The target is a winged helix-turn-helix domain-containing protein from Sphingomonadales, possibly a single domain of it.

Target sequence (residues written without a prefix): MPHLTPRAKEVLDYLQAKGTASPREALLDIDINSGSFTRRIAELRTAGYKIESAFQAHPVSGRQYKRYTLVLD

Starting antibody Fv (heavy chain H: and light chain L:, each numbered sequentially): VH: QVQLVQSGAEVKKPGASVKVSCKASGYTFTNYGITWVRQAPGQGLEWMGWILPNNGRTNYAQRLQGRVTMTTDTSTSTAYMELRSLRSDDTAVYYCAREARLEFYDVENEYQPWGQGTLVTVSS VL: DIQMTQSPSSLSASVGDRVTITCRASQSIRKVLNWYQQKPGKAPKLLISAASVLFSGVPSRFSGSGSGTDFTLTISSLQPDDFATYYCQQYYTPQRTFGQGTKLEIK

Predicted complex (target, then binder):
Amino acid sequence: MPHLTPRAKEVLDYLQAKGTASPREALLDIDINSGSFTRRIAELRTAGYKIESAFQAHPVSGRQYKRYTLVLD
Amino acid sequence: QVQLVQSGAEVKKPGASVKVSCKASGYTFTNYGITWVRQAPGQGLEWMGWILPNNGRTNYAQRLQGRVTMTTDTSTSTAYMELRSLRSDDTAVYYCAREARLEFYDVENEYQPWGQGTLVTVSS
Amino acid sequence: DIQMTQSPSSLSASVGDRVTITCRASQSIRKVLNWYQQKPGKAPKLLISAASVLFSGVPSRFSGSGSGTDFTLTISSLQPDDFATYYCQQYYTPQRTFGQGTKLEIK
Repeated sequence: MPHLTPRAKEVLDYLQAKGTASPREALLDIDINSGSFTRRIAELRTAGYKIESAFQAHPVSGRQYKRYTLVLD
Repeated sequence: QVQLVQSGAEVKKPGASVKVSCKASGYTFTNYGITWVRQAPGQGLEWMGWILPNNGRTNYAQRLQGRVTMTTDTSTSTAYMELRSLRSDDTAVYYCAREARLEFYDVENEYQPWGQGTLVTVSS
Repeated sequence: DIQMTQSPSSLSASVGDRVTITCRASQSIRKVLNWYQQKPGKAPKLLISAASVLFSGVPSRFSGSGSGTDFTLTISSLQPDDFATYYCQQYYTPQRTFGQGTKLEIK
């Protein structure tokens, strides 16, 4: 797929390995800030990857965050 | 409180199959992946695979590809691991675990819950 | 598959000692690495993700470091409760792999 930027490819590989991730997890694991992470998600969606997103909450604390899940390649 | 409760110990003959269950409670089942790990007697940990309950996507260890199937039943919050064509070297304790959520590393009481383990013995 | 090699395979140390356990990956995994503790007869316990991020509730005497292929787990002042086997695990690729384990015995 010659139209993926190197950073978009890195995010794709990360989601393929993890299945699902949040921007904070991506920051901790692969050093990408949340703005850049979400821009790469947009690039991947444009390239045809099915990535679902939803707000989720910690089961005890109730802290909410957005989580991205790779459904299909 | 988050719990993962596994089905009881099993004794199987070579060539049979085993299906271990892992019932989750205390959290939203579809929000977290489930990983399966086994440990043969006196040996180290072996990753078997994971499943995402929200969409059924799986990744299996290459050594087990073709012999393992991981599934979930979201109506009962239960994950299953089936291993087919059993051999004596499949004798192990089988664990399920809820995937850790690195997002919450700093949240008090965040942890990775594990099932209690299920001993599967394969002998003739 | 990425092979994870731990060293030493076992060691003995006294209460209060600083203990270091190493893990080497066969290729770069960036910092995408877990450390687990396992006591006999119990399920493993996740201590550290992303090579150095401690989960809440893990004693602060535990720390992790490294990136690329070489990683360390350090216990700054060994306590009797730390007698266990320790495993590293890479989760950088879909084929996650554990190290062989390091058994820590208290003198």

All structures and binding outcomes here are computed predictions, and none has been measured.

Does L:K31R/L:P94A make the starting design a weaker binder? Not weaker, just about equivalent in prediction. In CDR-L1, arginine keeps lysine's salt bridge to target D31 and hydrogen bond to the L28 backbone, adding a bond to the L27 backbone but losing side-chain contact with D29. In CDR-L3, proline rests against A17, whereas alanine only grazes Q16 and A17. Neither substitution is kept.

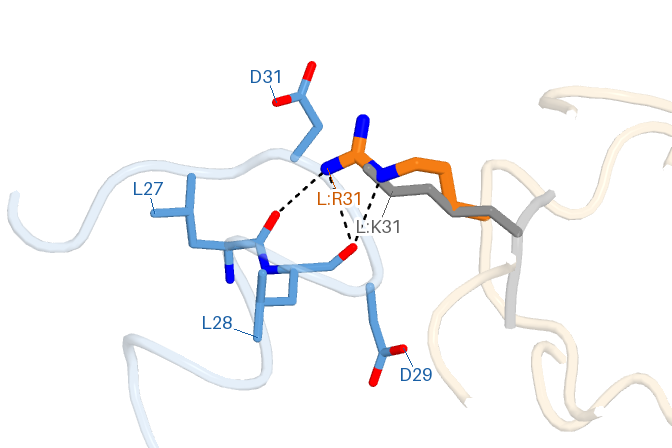
L:K31R near target L27, L28, D29 and D31, with the old side chain gray, the new one orange and target residues blue. Each close-up shows one of several predicted models, with close polar atoms joined by dashes; only those that persist from model to model count as bonds in the text.

Would you expect H:L52T/H:L102H to help the binder engage the target? No, it should hinder engagement severely. Threonine loses the CDR-H2 leucine's contact with target G19. In CDR-H3, histidine still lies against E25 and L28 and gains a hydrogen bond to D29, but the backbone bond to E25 goes. Both sites may prefer leucine's nonpolar bulk, though this pair cannot separate them.

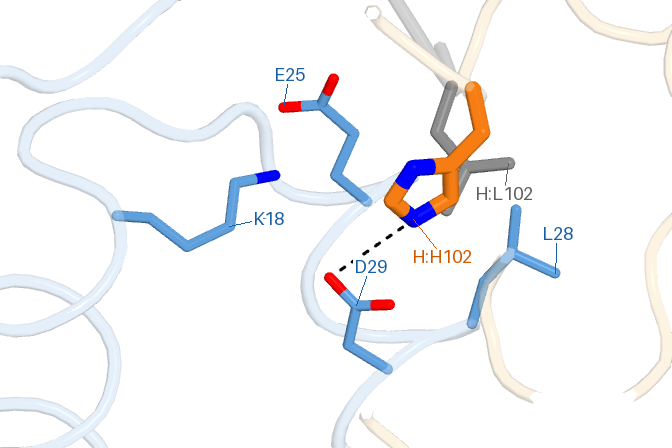
H:L102H with target K18, E25, L28 and D29.

How does H:G26L/L:P94V affect affinity? There is no discernible predicted effect. H:26, in CDR-H1, makes no lasting target contact as either residue. Valine at L:94 touches target Q16 instead of A17, plausibly trading one modest contact for another. The starting design remains the running best.

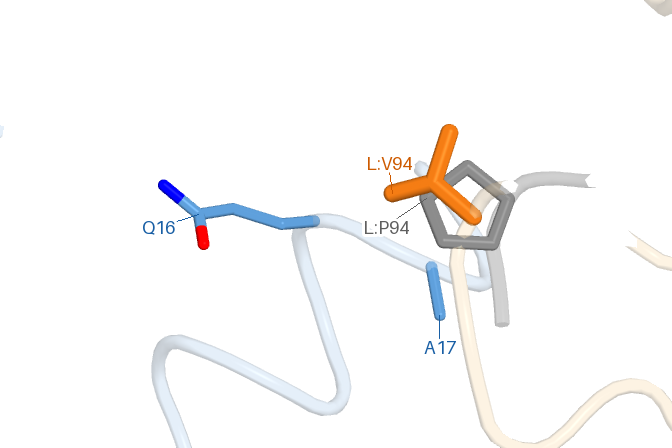
L:P94V with target Q16 and A17.

What is the expected effect of H:R101N/H:F104Y on binding? It is expected to diminish binding. In CDR-H3, asparagine replaces a like-charge approach to target R67 with a hydrogen bond, while tyrosine keeps phenylalanine's contacts with H58 and Y65 and adds P59. Both look favorable, but nearby H:E103 loses its packing and backbone bond with E25, which may outweigh them.

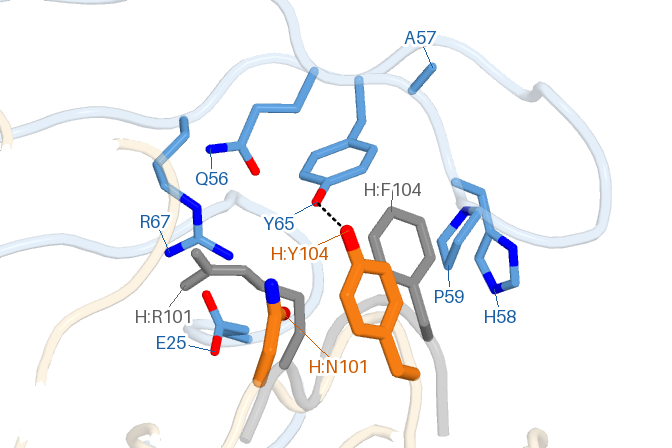
H:F104Y and H:R101N with target E25, H58, P59, Y65 and R67.

Is the L:K31R/L:R96Y mutant a weaker binder? It is predicted to be stronger, in fact. L:R31 again bonds to the target's L27 and L28 backbone and pairs with D31. In CDR-L3, L:R96 only skims A17 and K18, whereas tyrosine lies against A17 and hydrogen-bonds to its backbone, although H:L102 loses its backbone bond to E25. Since L:K31R earlier appeared in a neutral pair, tyrosine is the likelier contributor, but it is not tested alone. Both substitutions enter the running best.

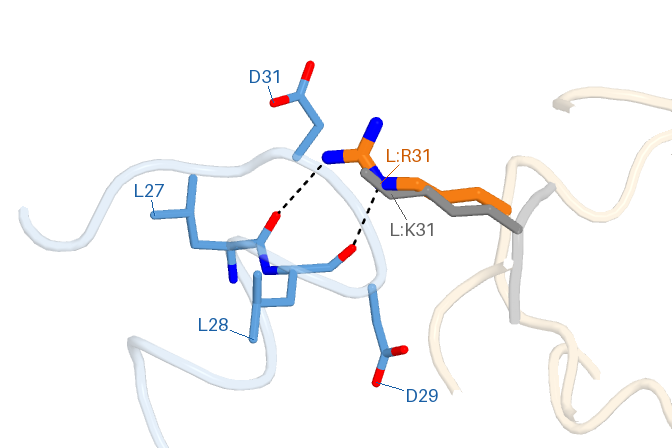
L:K31R with target L27, L28, D29 and D31.

Should L:A50L/L:Y92F improve engagement over this new running best? No, predicted engagement falls sharply, and no reliable bound arrangement emerges. L:A50, in CDR-L2, sits against target L28, where leucine may be too large. L:Y92, in CDR-L3, only brushes A17, so its contacts say little about the cost of removing its hydroxyl.

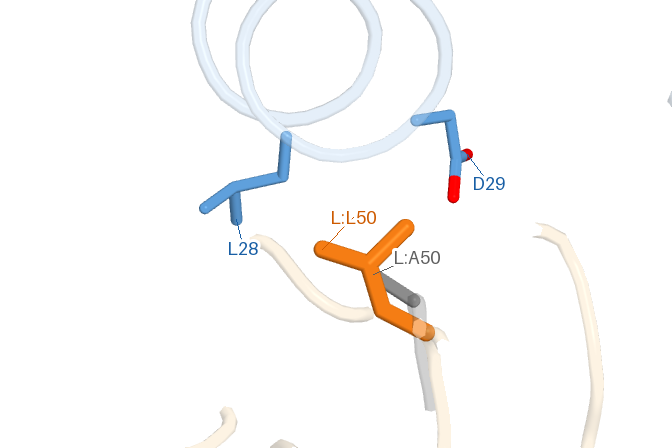
L:A50L with target L28 and D29.

What does H:R57T/L:Y91F do to affinity? Predicted affinity decreases greatly, and the mutant cannot be placed with confidence. In the running best, H:R57 reaches from CDR-H2 to target L70 and L72, bonding to the L70 backbone. L:Y91, in CDR-L3, contacts K18 and hydrogen-bonds to D29. Threonine lacks arginine's reach and phenylalanine lacks tyrosine's hydroxyl, so either could be responsible.

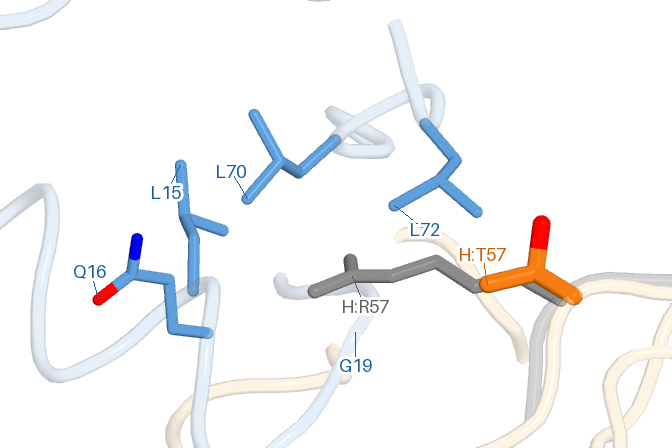
H:R57T, laid onto the earlier design's pose, with target L15, Q16, G19, L70 and L72.

In short, what should H:L102V/L:Y96E do to binding? It is expected to diminish binding greatly, leaving no dependable model of the complex. Valine shortens the side chain that covers target E25 and L28. Glutamate removes the ring against A17 and puts a negative charge beside a backbone carbonyl, which would probably make a poor partner.

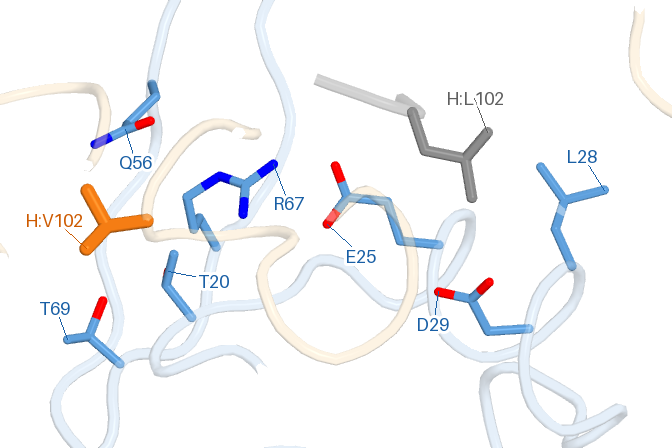
H:L102V, laid onto the earlier design's pose, with target E25, L28 and D29.

Might L:R31Y/L:A50Y weaken the binder? Yes, it is predicted to be far weaker, with its placement uncertain. Tyrosine at L:31 cannot reproduce arginine's salt bridge to target D31 and is unlikely to match its bonds to the L27 and L28 backbone. At L:50, a large ring may crowd L28 where a methyl group fits.

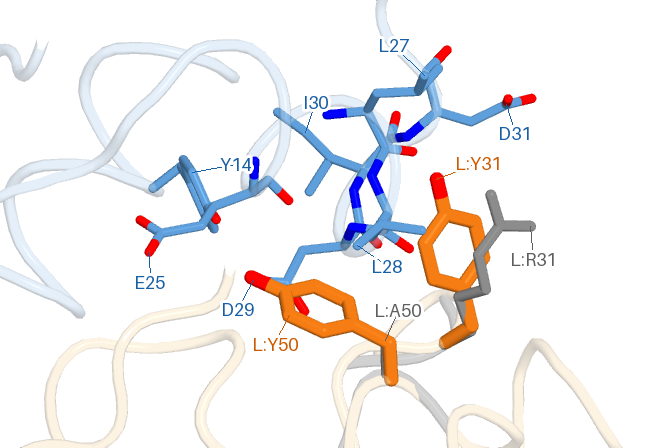
L:R31Y and L:A50Y, laid onto the earlier design's pose, with target L27, L28, D29 and D31.

Would H:L102Q/L:T93L help the binder engage? No, it should hinder engagement badly, and the binder is modelled in a different position. Glutamine leaves target E25 and L28 and merely grazes Q64, while L:93 in CDR-L3 loses its faint contact with A17. This again suggests that H:102 suits leucine, although that position never changes alone.

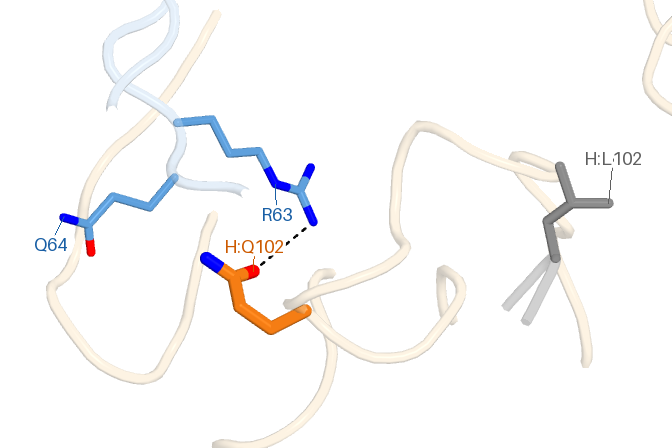
H:L102Q with target R63 and Q64, the old binder laid onto the new pose.

How does affinity respond to H:F104A/L:A50N? It decreases greatly in prediction. The H:F104 ring lies against target H58, R63 and Y65, while alanine hardly reaches H58 and P59. Neighboring H:E103 also loses its backbone bonds to R24 and E25. Asparagine at L:50 keeps the L28 contact and adds hydrogen bonds to the L28 backbone and D29, so losing the ring seems the likelier cause.

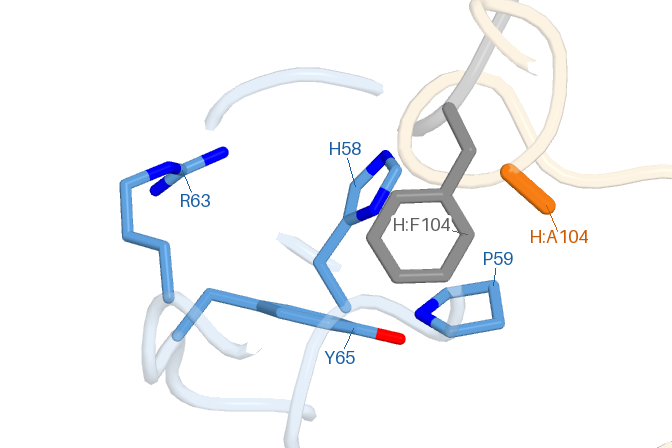
H:F104A with target H58, P59, R63 and Y65.

What effect on binding is expected from H:L52K/H:E99D? A large loss is expected, with no trustworthy bound structure. Lysine brings a charge to the leucine's spot against target G19, and near K18, where it may be unwelcome. H:E99, in CDR-H3, only brushes T20 and R67, so the contacts do not reveal what shortening it costs.

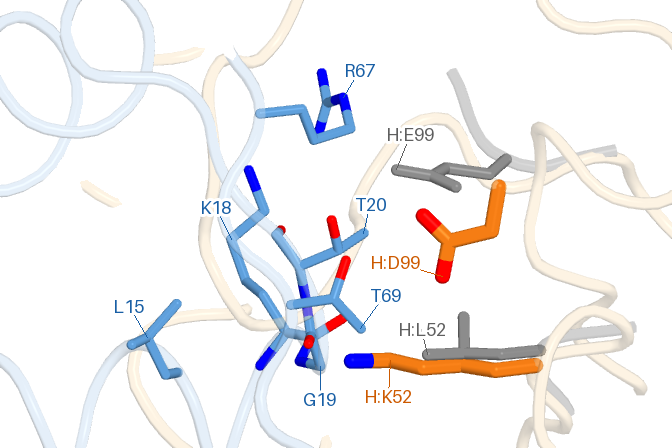
H:L52K and H:E99D, laid onto the earlier design's pose, with target K18, G19, T20 and R67.

Does H:E103L/L:Y96G give a weaker binder? Yes, a much weaker one is predicted. H:E103 hydrogen-bonds to target S22 and, through backbone bonds, to R24 and E25, and here it also forms a salt bridge with R63. Leucine touches H58 and Y65 but keeps only the R24 bond from that polar network. Glycine at L:96 gives up A17 entirely. Both losses plausibly matter.

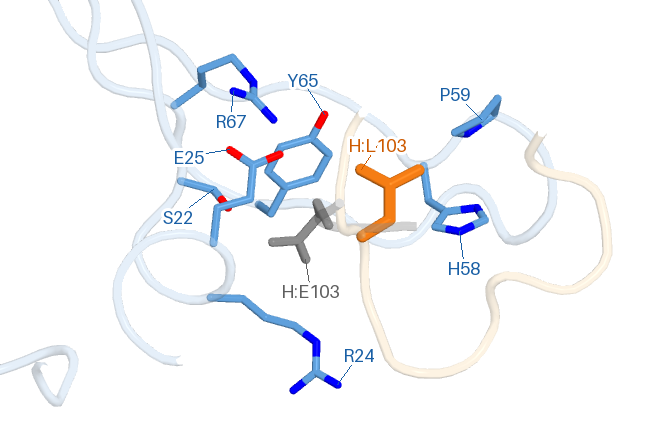
H:E103L with target S22, R24, E25, H58 and Y65.

Would you expect L:R31K/L:V32L to aid engagement? No, it should hinder it greatly, and the complex cannot be modelled reliably. Lysine restores the starting residue, which pairs with target D31 but lacks arginine's bond to the L27 backbone. Leucine enlarges the adjacent CDR-L1 side chain that touches D29. These modest changes do not readily explain so large a drop.

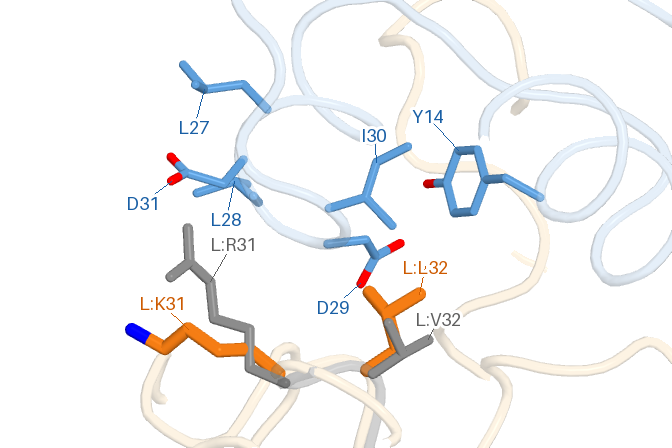
L:R31K and L:V32L, laid onto the earlier design's pose, with target L27, L28, D29, I30 and D31.

What happens to affinity with H:R57N/H:D106G? Predicted affinity drops steeply, and no convincing placement is found. Asparagine is probably too short to replace arginine along target L70 and L72. Glycine removes the acid that pairs with R24 in the starting design and may loosen CDR-H3. Both mutants that shorten H:R57 fare badly, but each carries another substitution.

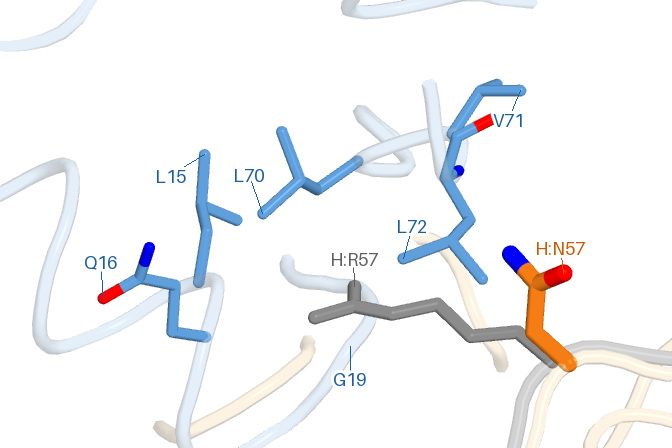
H:R57N, laid onto the earlier design's pose, with target L15, Q16, G19, L70 and L72.

What is H:Y105R/L:V32L expected to do to binding? It should have essentially no effect. In CDR-H3, arginine exchanges tyrosine's packing against target R24 and L28 for a like-charge approach to R24. Leucine at L:32 extends contact from D29 to Y14 and I30, perhaps compensating. So L:V32L can be accommodated, at least alongside L:R31 and H:R105. The running best is unchanged.

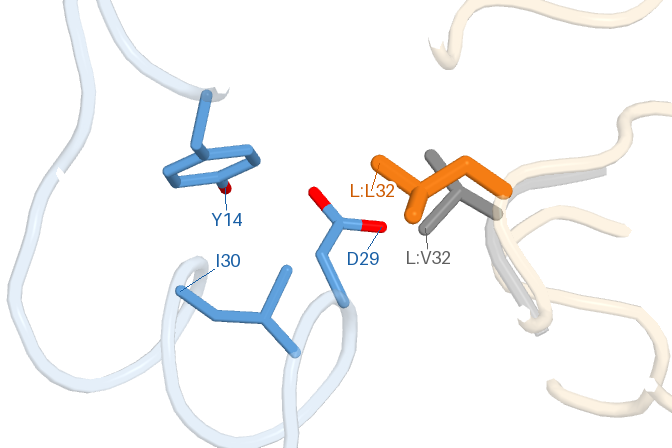
L:V32L with target Y14, D29 and I30.

Is binding weaker with H:V107T/L:V32A? No, it is predicted to be stronger. In CDR-H3, valine hardly touches target H58, whereas the similarly shaped but polar threonine rests against H58 and V60. With alanine at L:32, the backbones of both L:31 and L:32 hydrogen-bond to the D29 backbone, although L:R30 loses its bond to the I30 backbone. The smaller side chain may let CDR-L1 settle closer, but the credit cannot be divided. Both substitutions join the running best.

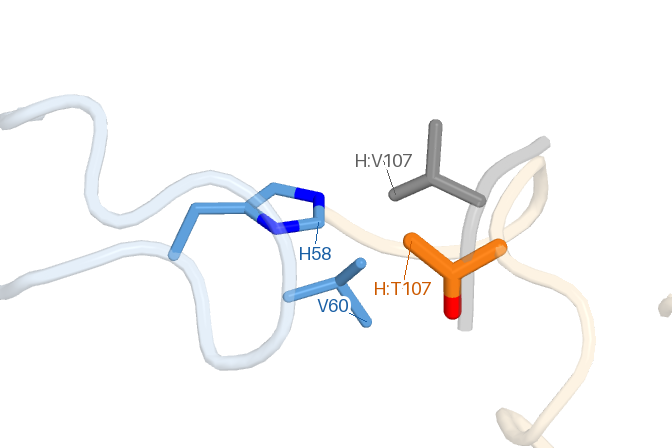
H:V107T with target H58 and V60.

Would H:R101Y/H:E103S help this running best engage the target? No, it should hinder engagement. Tyrosine removes the like-charge approach to target R67 and lies against T20, E25 and R67. Serine, however, loses glutamate's bonds to S22, R24 and E25, and adjacent H:F104 comes away from H58, P59 and Y65. This suggests that H:E103 helps hold the loop in place.

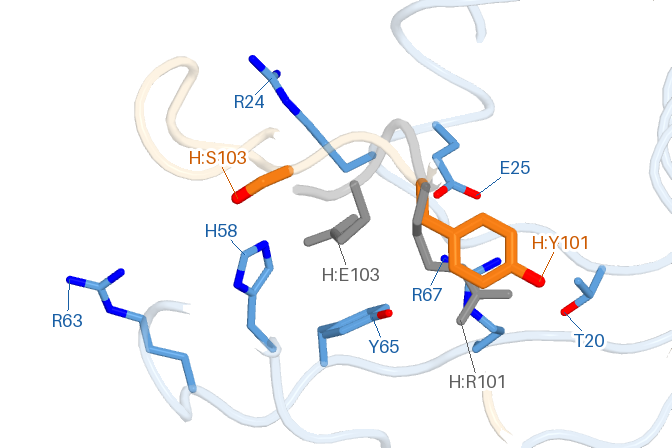
H:E103S and H:R101Y with target T20, R24, E25, H58, Y65 and R67.

The best design overall carries H:V107T/L:K31R/L:V32A/L:R96Y. Its interface is modelled with confidence, and it is predicted to bind better than the starting design.

Final sequence: VH: QVQLVQSGAEVKKPGASVKVSCKASGYTFTNYGITWVRQAPGQGLEWMGWILPNNGRTNYAQRLQGRVTMTTDTSTSTAYMELRSLRSDDTAVYYCAREARLEFYDTENEYQPWGQGTLVTVSS VL: DIQMTQSPSSLSASVGDRVTITCRASQSIRRALNWYQQKPGKAPKLLISAASVLFSGVPSRFSGSGSGTDFTLTISSLQPDDFATYYCQQYYTPQYTFGQGTKLEIK

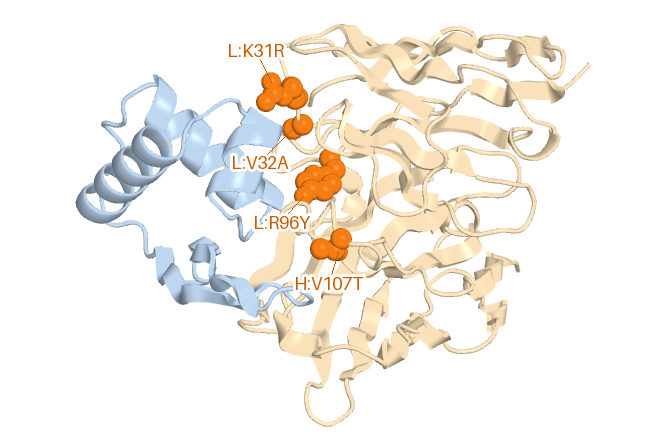
The whole final complex, with the target pale blue, the binder pale orange and side chains that differ from the start as orange spheres.

Because substitutions come in pairs, the preferences of single positions are inferences. In CDR-H3, the predictions favor leucine at H:102 against target E25 and L28, glutamate at H:103 bonding around S22, R24 and E25, and an aromatic ring at H:104 against H58, P59 and Y65, with threonine at H:107 beside H58 and V60. In CDR-H2, they favor H:W50 along A17 to G19, nonpolar H:L52 at G19, and the long H:R57 reaching L70 and L72.

In the light chain, they favor positive charges at L:30 and L:31 facing target E10 and D31, with L:R31 also bonding to backbone carbonyls. Tyrosines at L:91, L:92 and L:96 combine packing with hydrogen bonds to D29, E10 and the A17 backbone, respectively. Alanine suits L:32 in the best design, though leucine can fit, and L:94 appears tolerant.

The predictions discourage bulky residues at L:50, shorter or polar replacements for H:L52 and H:L102, shortening H:R57, and stripping away the side chains at H:103, H:104 or L:96. They also give little reason to replace H:R101 merely for its like charge with R67, since both mutants that do so fare worse while losing contacts elsewhere in the loop.